The target is an RNA-binding S4 domain-containing protein from an unclassified Catenovulum.

Target sequence: MNIIVIKQQPIELYKLLKLEALVYGGGEAKMVIADGLVKLNGRTETQKRKKILAGDIIEFNGESFQVELAPDTELTADDLAEVERIKQLRQIEPAEPTTQTAKKPKRRPIQF

Starting nanobody: QVQLVESGGGVVQPGRSLRLSCAASGSIFSIFKMGWYRQAPGKQRELVASILIRSGRTNYADSVKGRFTISRDNSKNTMYLQMNSLKPEDTAVYYCYANTFGYGGGRKAEKLDYWGQGTQVTVSS

Co-folded model of the target and the binder:
Amino acid sequence: MNIIVIKQQPIELYKLLKLEALVYGGGEAKMVIADGLVKLNGRTETQKRKKILAGDIIEFNGESFQVELAPDTELTADDLAEVERIKQLRQIEPAEPTTQTAKKPKRRPIQF
Amino acid sequence: QVQLVESGGGVVQPGRSLRLSCAASGSIFSIFKMGWYRQAPGKQRELVASILIRSGRTNYADSVKGRFTISRDNSKNTMYLQMNSLKPEDTAVYYCYANTFGYGGGRKAEKLDYWGQGTQVTVSS
Repeated sequence: MNIIVIKQQPIELYKLLKLEALVYGGGEAKMVIADGLVKLNGRTETQKRKKILAGDIIEFNGESFQVELAPDTELTADDLAEVERIKQLRQIEPAEPTTQTAKKPKRRPIQF
Repeated sequence: QVQLVESGGGVVQPGRSLRLSCAASGSIFSIFKMGWYRQAPGKQRELVASILIRSGRTNYADSVKGRFTISRDNSKNTMYLQMNSLKPEDTAVYYCYANTFGYGGGRKAEKLDYWGQGTQVTVSS
């Protein structure tokens, strides 16, 4: 298990991939996320701006990365509130897969 | 395509050192990870050490931590495994490994695995 240490949370998924040199740049980050090659906590994630928190597990290209917050990180009150809001939303989000969406752009399925 | 050629195996006494080399050629800009696996007779192939080429992140099996060091020389497209304080239980065929990933060159992103032919390391009196 690889460890990613972040100095701010939340952080957007594509920025994290770029900062950790897992991709060559932001363009590649956006493409691999959109094509469904990245998992967040065991589920394929296609939103490049998905908020990432300490404790998250990211899977990419056969590697797993556990996200941890640097020990001396100072988060603002606004960031702390946003982190808590995201955690609460994740607890109530349905696990049921969506088979169709009215607003989804045309995309190839990448999942097996 | 990526080709991998290992060298540096041999027979050594316990406590001695060997340095394995793996030269990569072909579509090397697409390599994401390189590493060393080993397989002793009657055992499953196991990871020894790996390096993520883009980030420089390394990973080691617990059994080799502190004794083995993976490194690379990008100018020669060569990965090394420095094996110090060798033990009889390190006796195995050592395989160079690489996987590829990326959209470079207009290809659809894929994960492809490549293996070298293996080099024997024998640690015995």

All structures and binding effects here are model predictions, so experiments could tell a different story.

The first mutant was Arg54→Tyr in the nanobody's CDR2 (numbering runs sequentially along each chain). Arg54 hydrogen-bonded to the backbone of the target's Leu22, lay against Tyr24 and formed a salt bridge with Glu28. This mutant was classed as strongly affinity-reducing in the prediction. The model could not place it reliably, leaving no new contacts to inspect. A rigid ring probably could not follow the path of arginine's flexible chain.

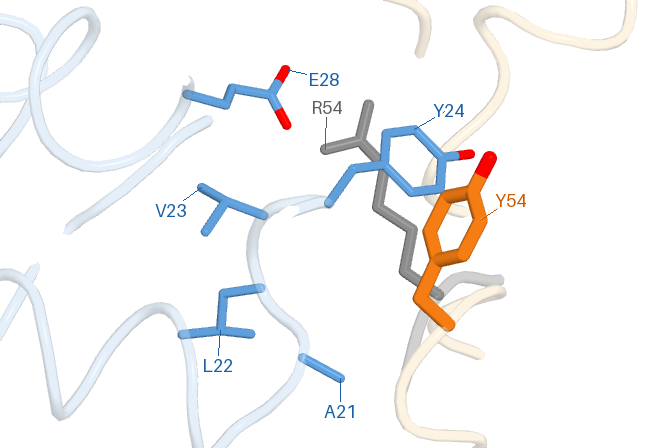
Arg54→Tyr laid onto the earlier pose near target Leu22, Tyr24 and Glu28, with the old side chain gray, the new one orange and target residues blue. Here and below, any dashes link polar atoms that lie close in one sampled model; the text counts only contacts that most of the models share.

Arg54→Phe put a purely hydrophobic ring in place of the same contacts with target Leu22, Tyr24 and Glu28. With it in place, predicted binding fell sharply, again without a trustworthy pose. Phenylalanine can stack against tyrosine in principle, but its side chain offers neither a charge nor a hydrogen-bond donor.

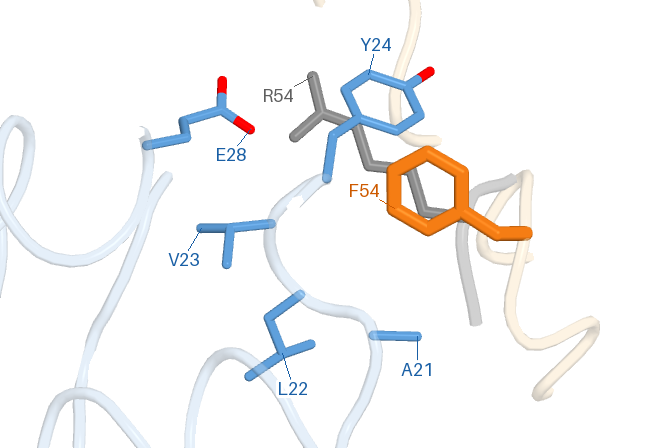
Arg54→Phe laid onto the earlier pose, beside target Leu22, Tyr24 and Glu28.

Lys33→Arg changed the CDR1 residue that formed a salt bridge with the target's Glu63. The predicted binding outlook was very negative, and the docking became uncertain. Since the charge was preserved, the trouble may have been fitting arginine's longer, broader tip where lysine's compact amine had sat.

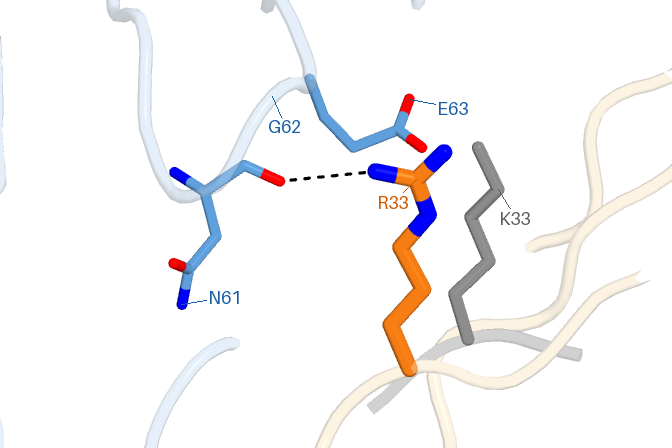
Lys33→Arg with target Asn61, Gly62 and Glu63.

Arg54→Lys made the opposite exchange at the CDR2 position touching target Leu22, Tyr24 and Glu28. Given this edit, the model expected greatly diminished binding, and it found no convincing pose. Positive charge alone was apparently insufficient. Arginine's flat guanidinium group can donate hydrogen bonds in several directions while lying against a neighbor, which lysine imitates poorly.

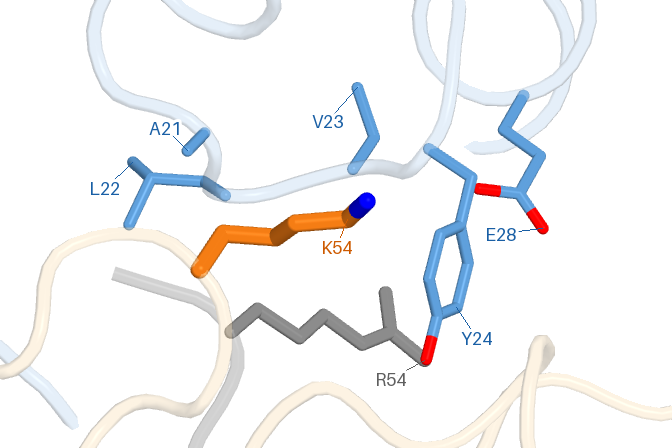
Arg54→Lys with target Leu22, Tyr24 and Glu28.

Leu52→Ser shrank a CDR2 side chain that rested against the target's Glu63 and Phe65. The modelled interaction lost a great deal of strength against the best design so far, still the starting nanobody. No dependable pose emerged. Serine was probably too short and polar to cover the phenylalanine ring and the carbon stem of the glutamate.

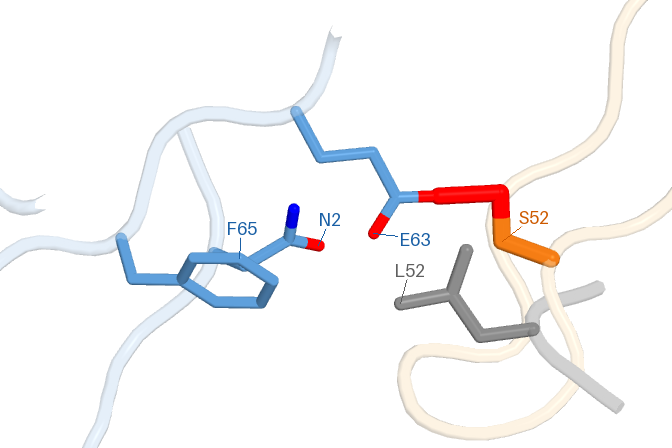
Leu52→Ser with target Asn2, Glu63 and Phe65.

Next came Arg57→Gln, also in CDR2. Arg57 paired with the target's Glu20 and hydrogen-bonded to the backbone of Ile3. The prediction classed this mutant as affinity-reducing, and its placement was unreliable. Glutamine can still donate hydrogen bonds, but being shorter and neutral, it was unlikely to serve both partners.

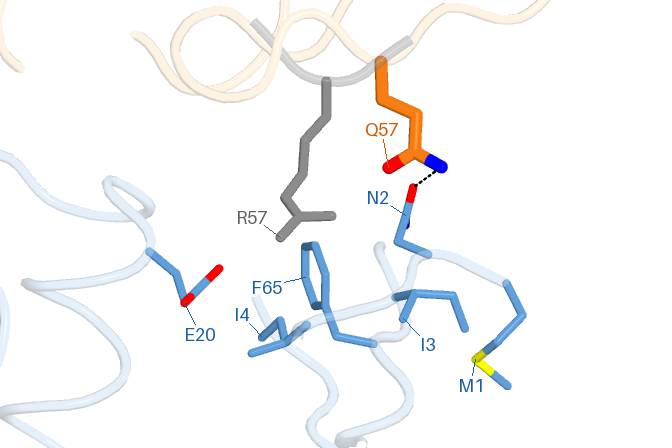
Arg57→Gln with target Asn2, Ile3 and Glu20.

Phe32→Glu replaced a CDR1 ring that packed against the target's Phe60 and Asn61. With the glutamate in place, computed binding fell, and the model did not settle on a pose. Losing aromatic packing was one plausible cost, and bringing a negative charge near target Glu28 and Glu63 was another.

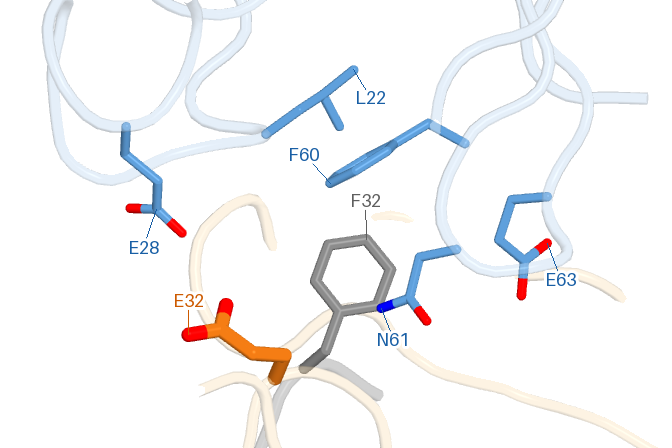
Phe32→Glu with target Glu28, Phe60, Asn61 and Glu63.

In CDR3, Lys111→Arg altered a side chain that leaned on the target's Asn61. The predicted outlook for binding was neutral. The arginine only grazed Asn61 and Gly62, while the nanobody's Asn59 picked up a hydrogen bond to target Asn2. Neither long, basic residue seemed to have an advantage here, and the edit was not kept.

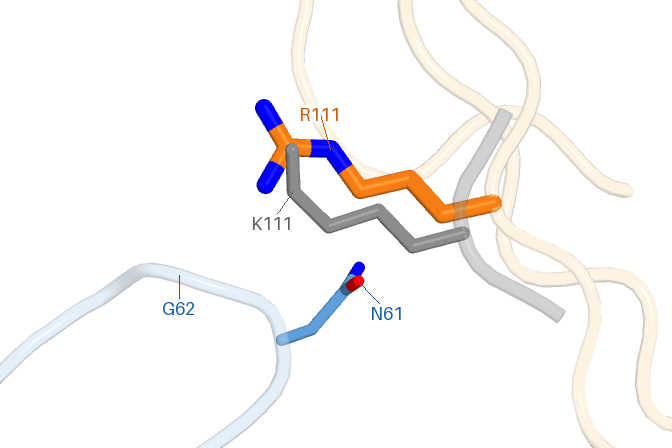
Lys111→Arg with target Asn61 and Gly62.

Leu112→Lys changed the neighboring CDR3 residue, which had no consistent contact with the target. Given this edit, the model expected improved binding, making it the best design so far. The lysine made no lasting contact either, but the nanobody's Asn99 gained a hydrogen bond to target Asn61, and Arg54 now packed against Ala21. The effect looked indirect, perhaps a shift in how CDR3 sat, though the contacts did not reveal a mechanism.

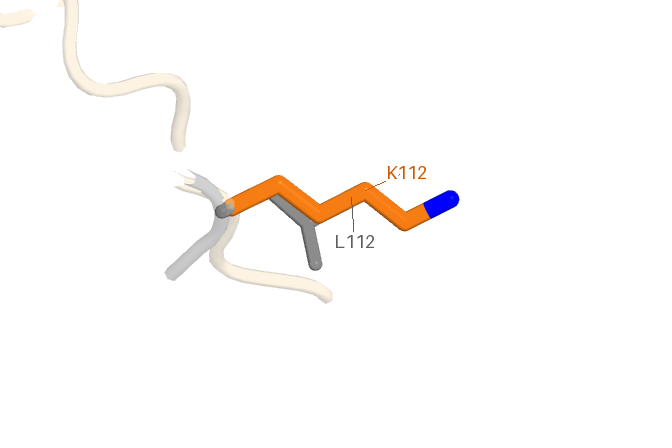
Leu112→Lys with the old binder laid onto the new pose and no target residue near enough to draw.

On the Lys112 background, Leu52→Phe enlarged the CDR2 residue lying against target Glu63 and Phe65. This variant's predicted interaction lost strength against the best design so far. The ring kept those contacts and reached target Asn2 as well, but the bond from the nanobody's Asn99 to Asn61 disappeared. Hydrophobic character seemed to preserve the pose, while the extra bulk may have nudged the nanobody out of its best fit.

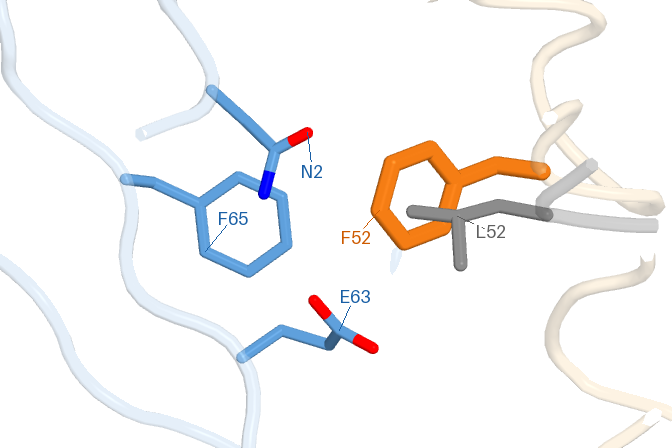
Leu52→Phe with target Asn2, Glu63 and Phe65.

Ala109→Met lengthened a CDR3 residue that only brushed the target's Leu37. The mutant was classed as affinity-reducing by the model. Methionine did pack against Leu37, but the nanobody lost both the Asn99 bond to target Asn61 and the Arg54 contact with target Ala21. The local gain apparently came at the price of a poorer fit elsewhere.

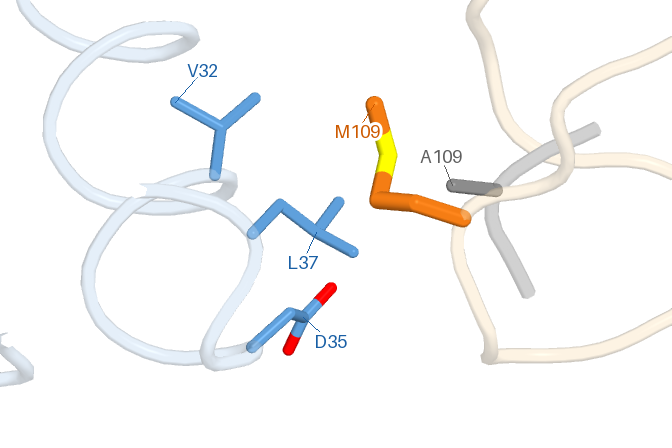
Ala109→Met with target Val32, Asp35 and Leu37.

Ser55→Ile changed a CDR2 residue that by now sat only lightly against the target's Glu20 and Ala21. With isoleucine in place, predicted binding fell. The new side chain packed against Ala21 and Leu22, and nothing was lost elsewhere, so the contacts did not explain the drop. A bulky, beta-branched residue may have been awkward in this part of the loop.

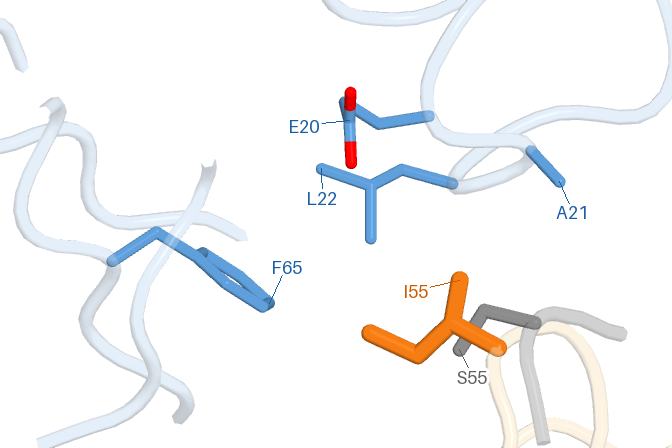
Ser55→Ile with target Glu20, Ala21 and Leu22.

Arg54→Pro returned to the CDR2 arginine, which in the best design so far lay along target Ala21, Val23 and Tyr24 and paired with Glu28. The computed outlook was strongly negative, with no credible pose. Proline removed the long side chain, and its ring may also have forced the loop backbone into an unsuitable shape.

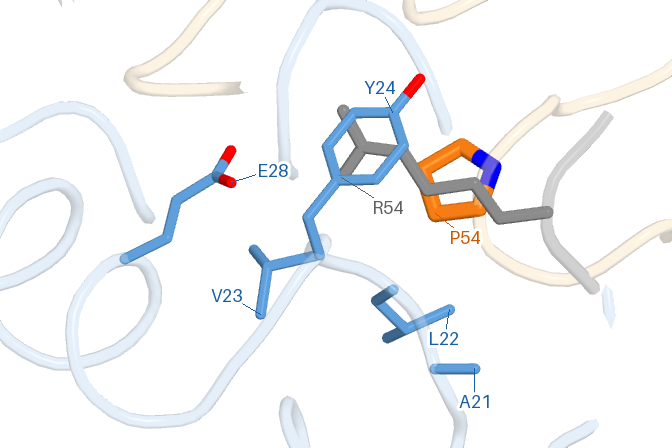
Arg54→Pro with target Ala21, Val23, Tyr24 and Glu28.

Arg54→Ala cut the side chain making those same contacts back to a methyl group. Given this edit, the model expected much weaker binding and could not dock the mutant with any certainty. Alanine adds neither bulk nor proline's backbone restraint, so this suggested that the arginine side chain itself was contributing.

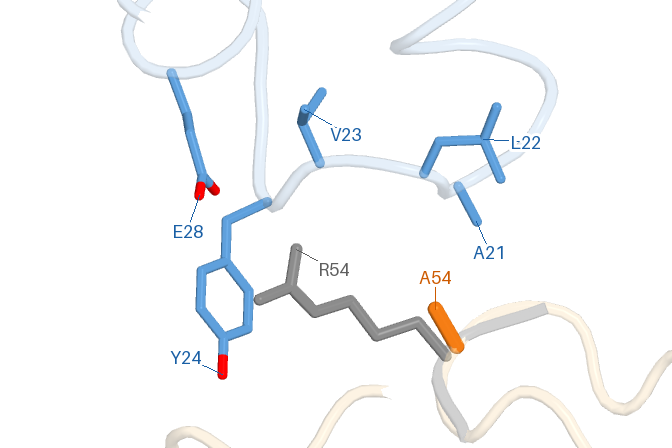
Arg54→Ala laid onto the earlier pose, near target Ala21, Val23, Tyr24 and Glu28.

Leu52→Arg put a charge at the CDR2 position that packed against target Glu63 and Phe65. The predicted interaction was far weaker than that of the best design so far, and the pose was unresolved. Although a glutamate was close by, the nanobody's Lys33 already paired with it. Taken with the serine and phenylalanine mutants, this pointed to a site suited to a medium-sized hydrophobic residue.

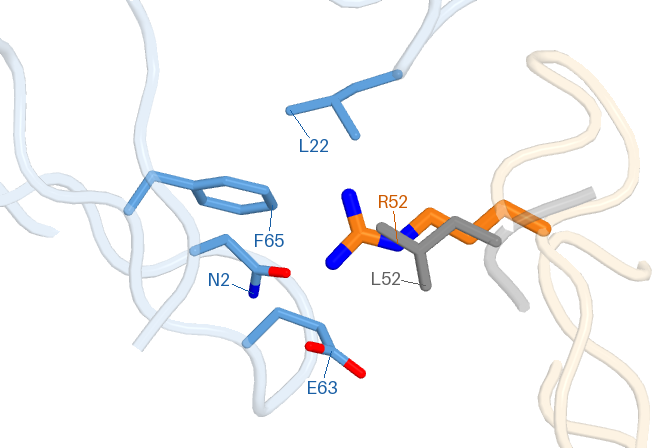
Leu52→Arg with target Asn2, Leu22, Glu63 and Phe65.

Ser55→Ala removed the hydroxyl from the CDR2 residue skimming target Glu20 and Ala21. The mutant was classed as affinity-enhancing in the prediction and was carried forward along with Lys112. Alanine made only faint contact with Glu20, Ala21 and Leu22, and the nanobody's Arg54 actually lost its salt bridge to Glu28. The contacts therefore gave no clear reason for the gain, though a small nonpolar group may have fitted more easily than a hydroxyl or isoleucine's bulk. The result also suggested that Arg54's value went beyond that salt bridge.

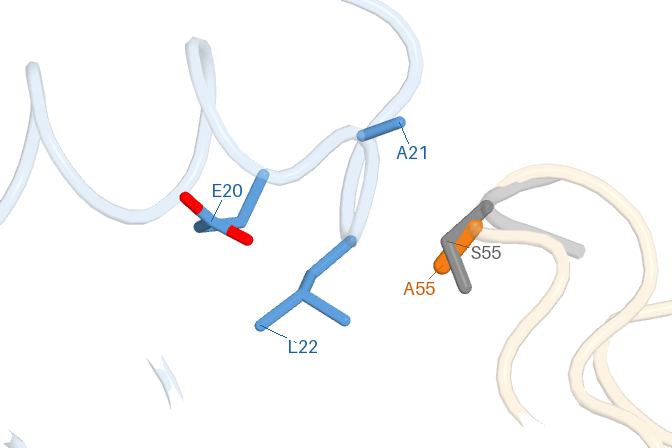
Ser55→Ala with target Glu20, Ala21 and Leu22.

Lys111→Ser shortened the CDR3 residue that was now just brushing target Asn61 and Gly62. With serine in place, modelled binding rose, and the edit joined Ala55 and Lys112 in the best design so far. Ser111 formed a hydrogen bond with Asn61. A short hydroxyl side chain probably met that amide more readily than the long, mobile lysine or arginine had.

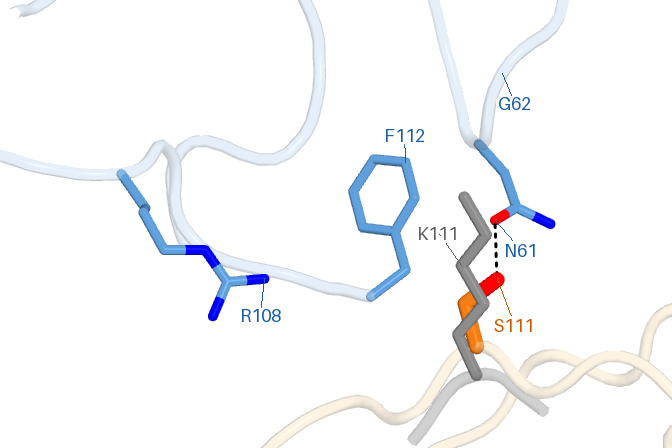
Lys111→Ser with target Asn61, Gly62, Arg108 and Phe112.

Arg54→Ser was made on that background, where the CDR2 arginine packed against target Ala21 and Tyr24 and hydrogen-bonded to both Tyr24 and the Leu22 backbone. The predicted binding outlook was negative, so Arg54 stayed. Serine retained only the contact with Ala21, presumably lacking the reach for the rest. The drop was milder than for the other replacements here, but the background had changed too, so serine itself may not have been the reason.

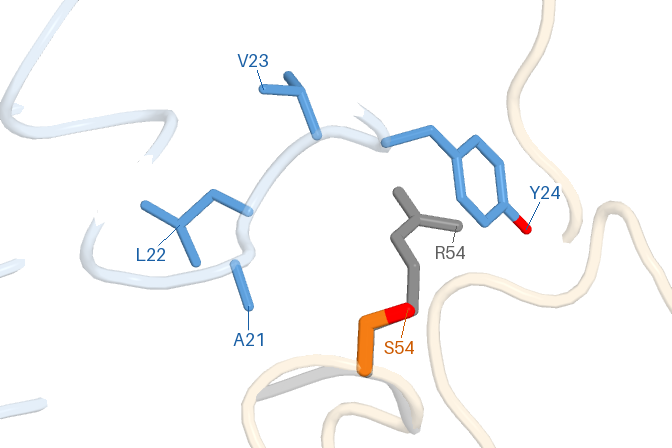
Arg54→Ser with target Ala21, Leu22, Val23 and Tyr24.

The best design overall combined Ser55→Ala, Lys111→Ser and Leu112→Lys. It was predicted to bind far better than the starting nanobody, with a confidently modelled interface.

Final nanobody: QVQLVESGGGVVQPGRSLRLSCAASGSIFSIFKMGWYRQAPGKQRELVASILIRAGRTNYADSVKGRFTISRDNSKNTMYLQMNSLKPEDTAVYYCYANTFGYGGGRKAESKDYWGQGTQVTVSS

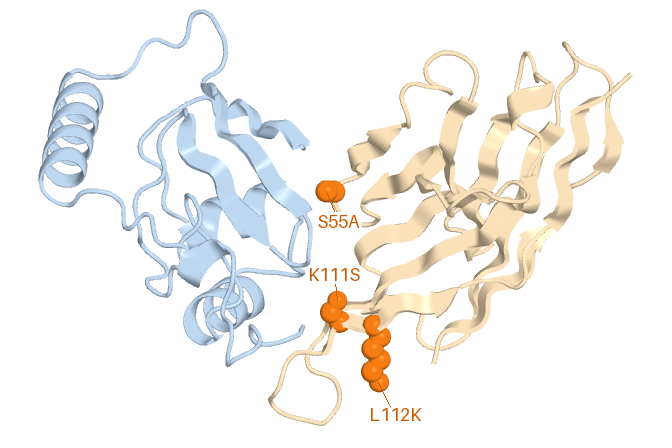
The final complex, with the target pale blue, the nanobody pale orange and the side chains that differ from the start as orange spheres.

For this target, the predictions favor keeping a precise set of basic residues on the binder: Arg54 against the target's Ala21 to Tyr24 loop, Arg57 reaching Glu20 and the Ile3 backbone, and Lys33 paired with Glu63. Shape appears to matter as well as charge, since exchanging lysine and arginine at 33 or 54 was heavily penalized.

They also favor hydrophobic cover for the target's Phe60 and Phe65, supplied by the binder's Phe32 and Leu52 respectively. In CDR3, Phe101 packed against target Val32, Leu37, Phe60 and Asn61, while Tyr103 lay against Met31 and Val32 and hydrogen-bonded to Asp35. Neither was varied, so their importance is inferred from the structure alone, as is that of the binder's hydrogen bonds from Asn59 to Asn2 and from the Phe29 backbone to Tyr24.

Around these positions, the model prefers a small nonpolar residue at binder position 55, short polar partners for the target's Asn61 (Ser111 and Asn99), and lysine over leucine at the non-contacting position 112. It disfavors putting a charge in place of Phe32 or Leu52, shrinking Leu52 to serine, and adding bulk simply to touch more of the target: larger hydrophobic residues at 52, 55 and 109 all gained local packing and still lowered predicted binding.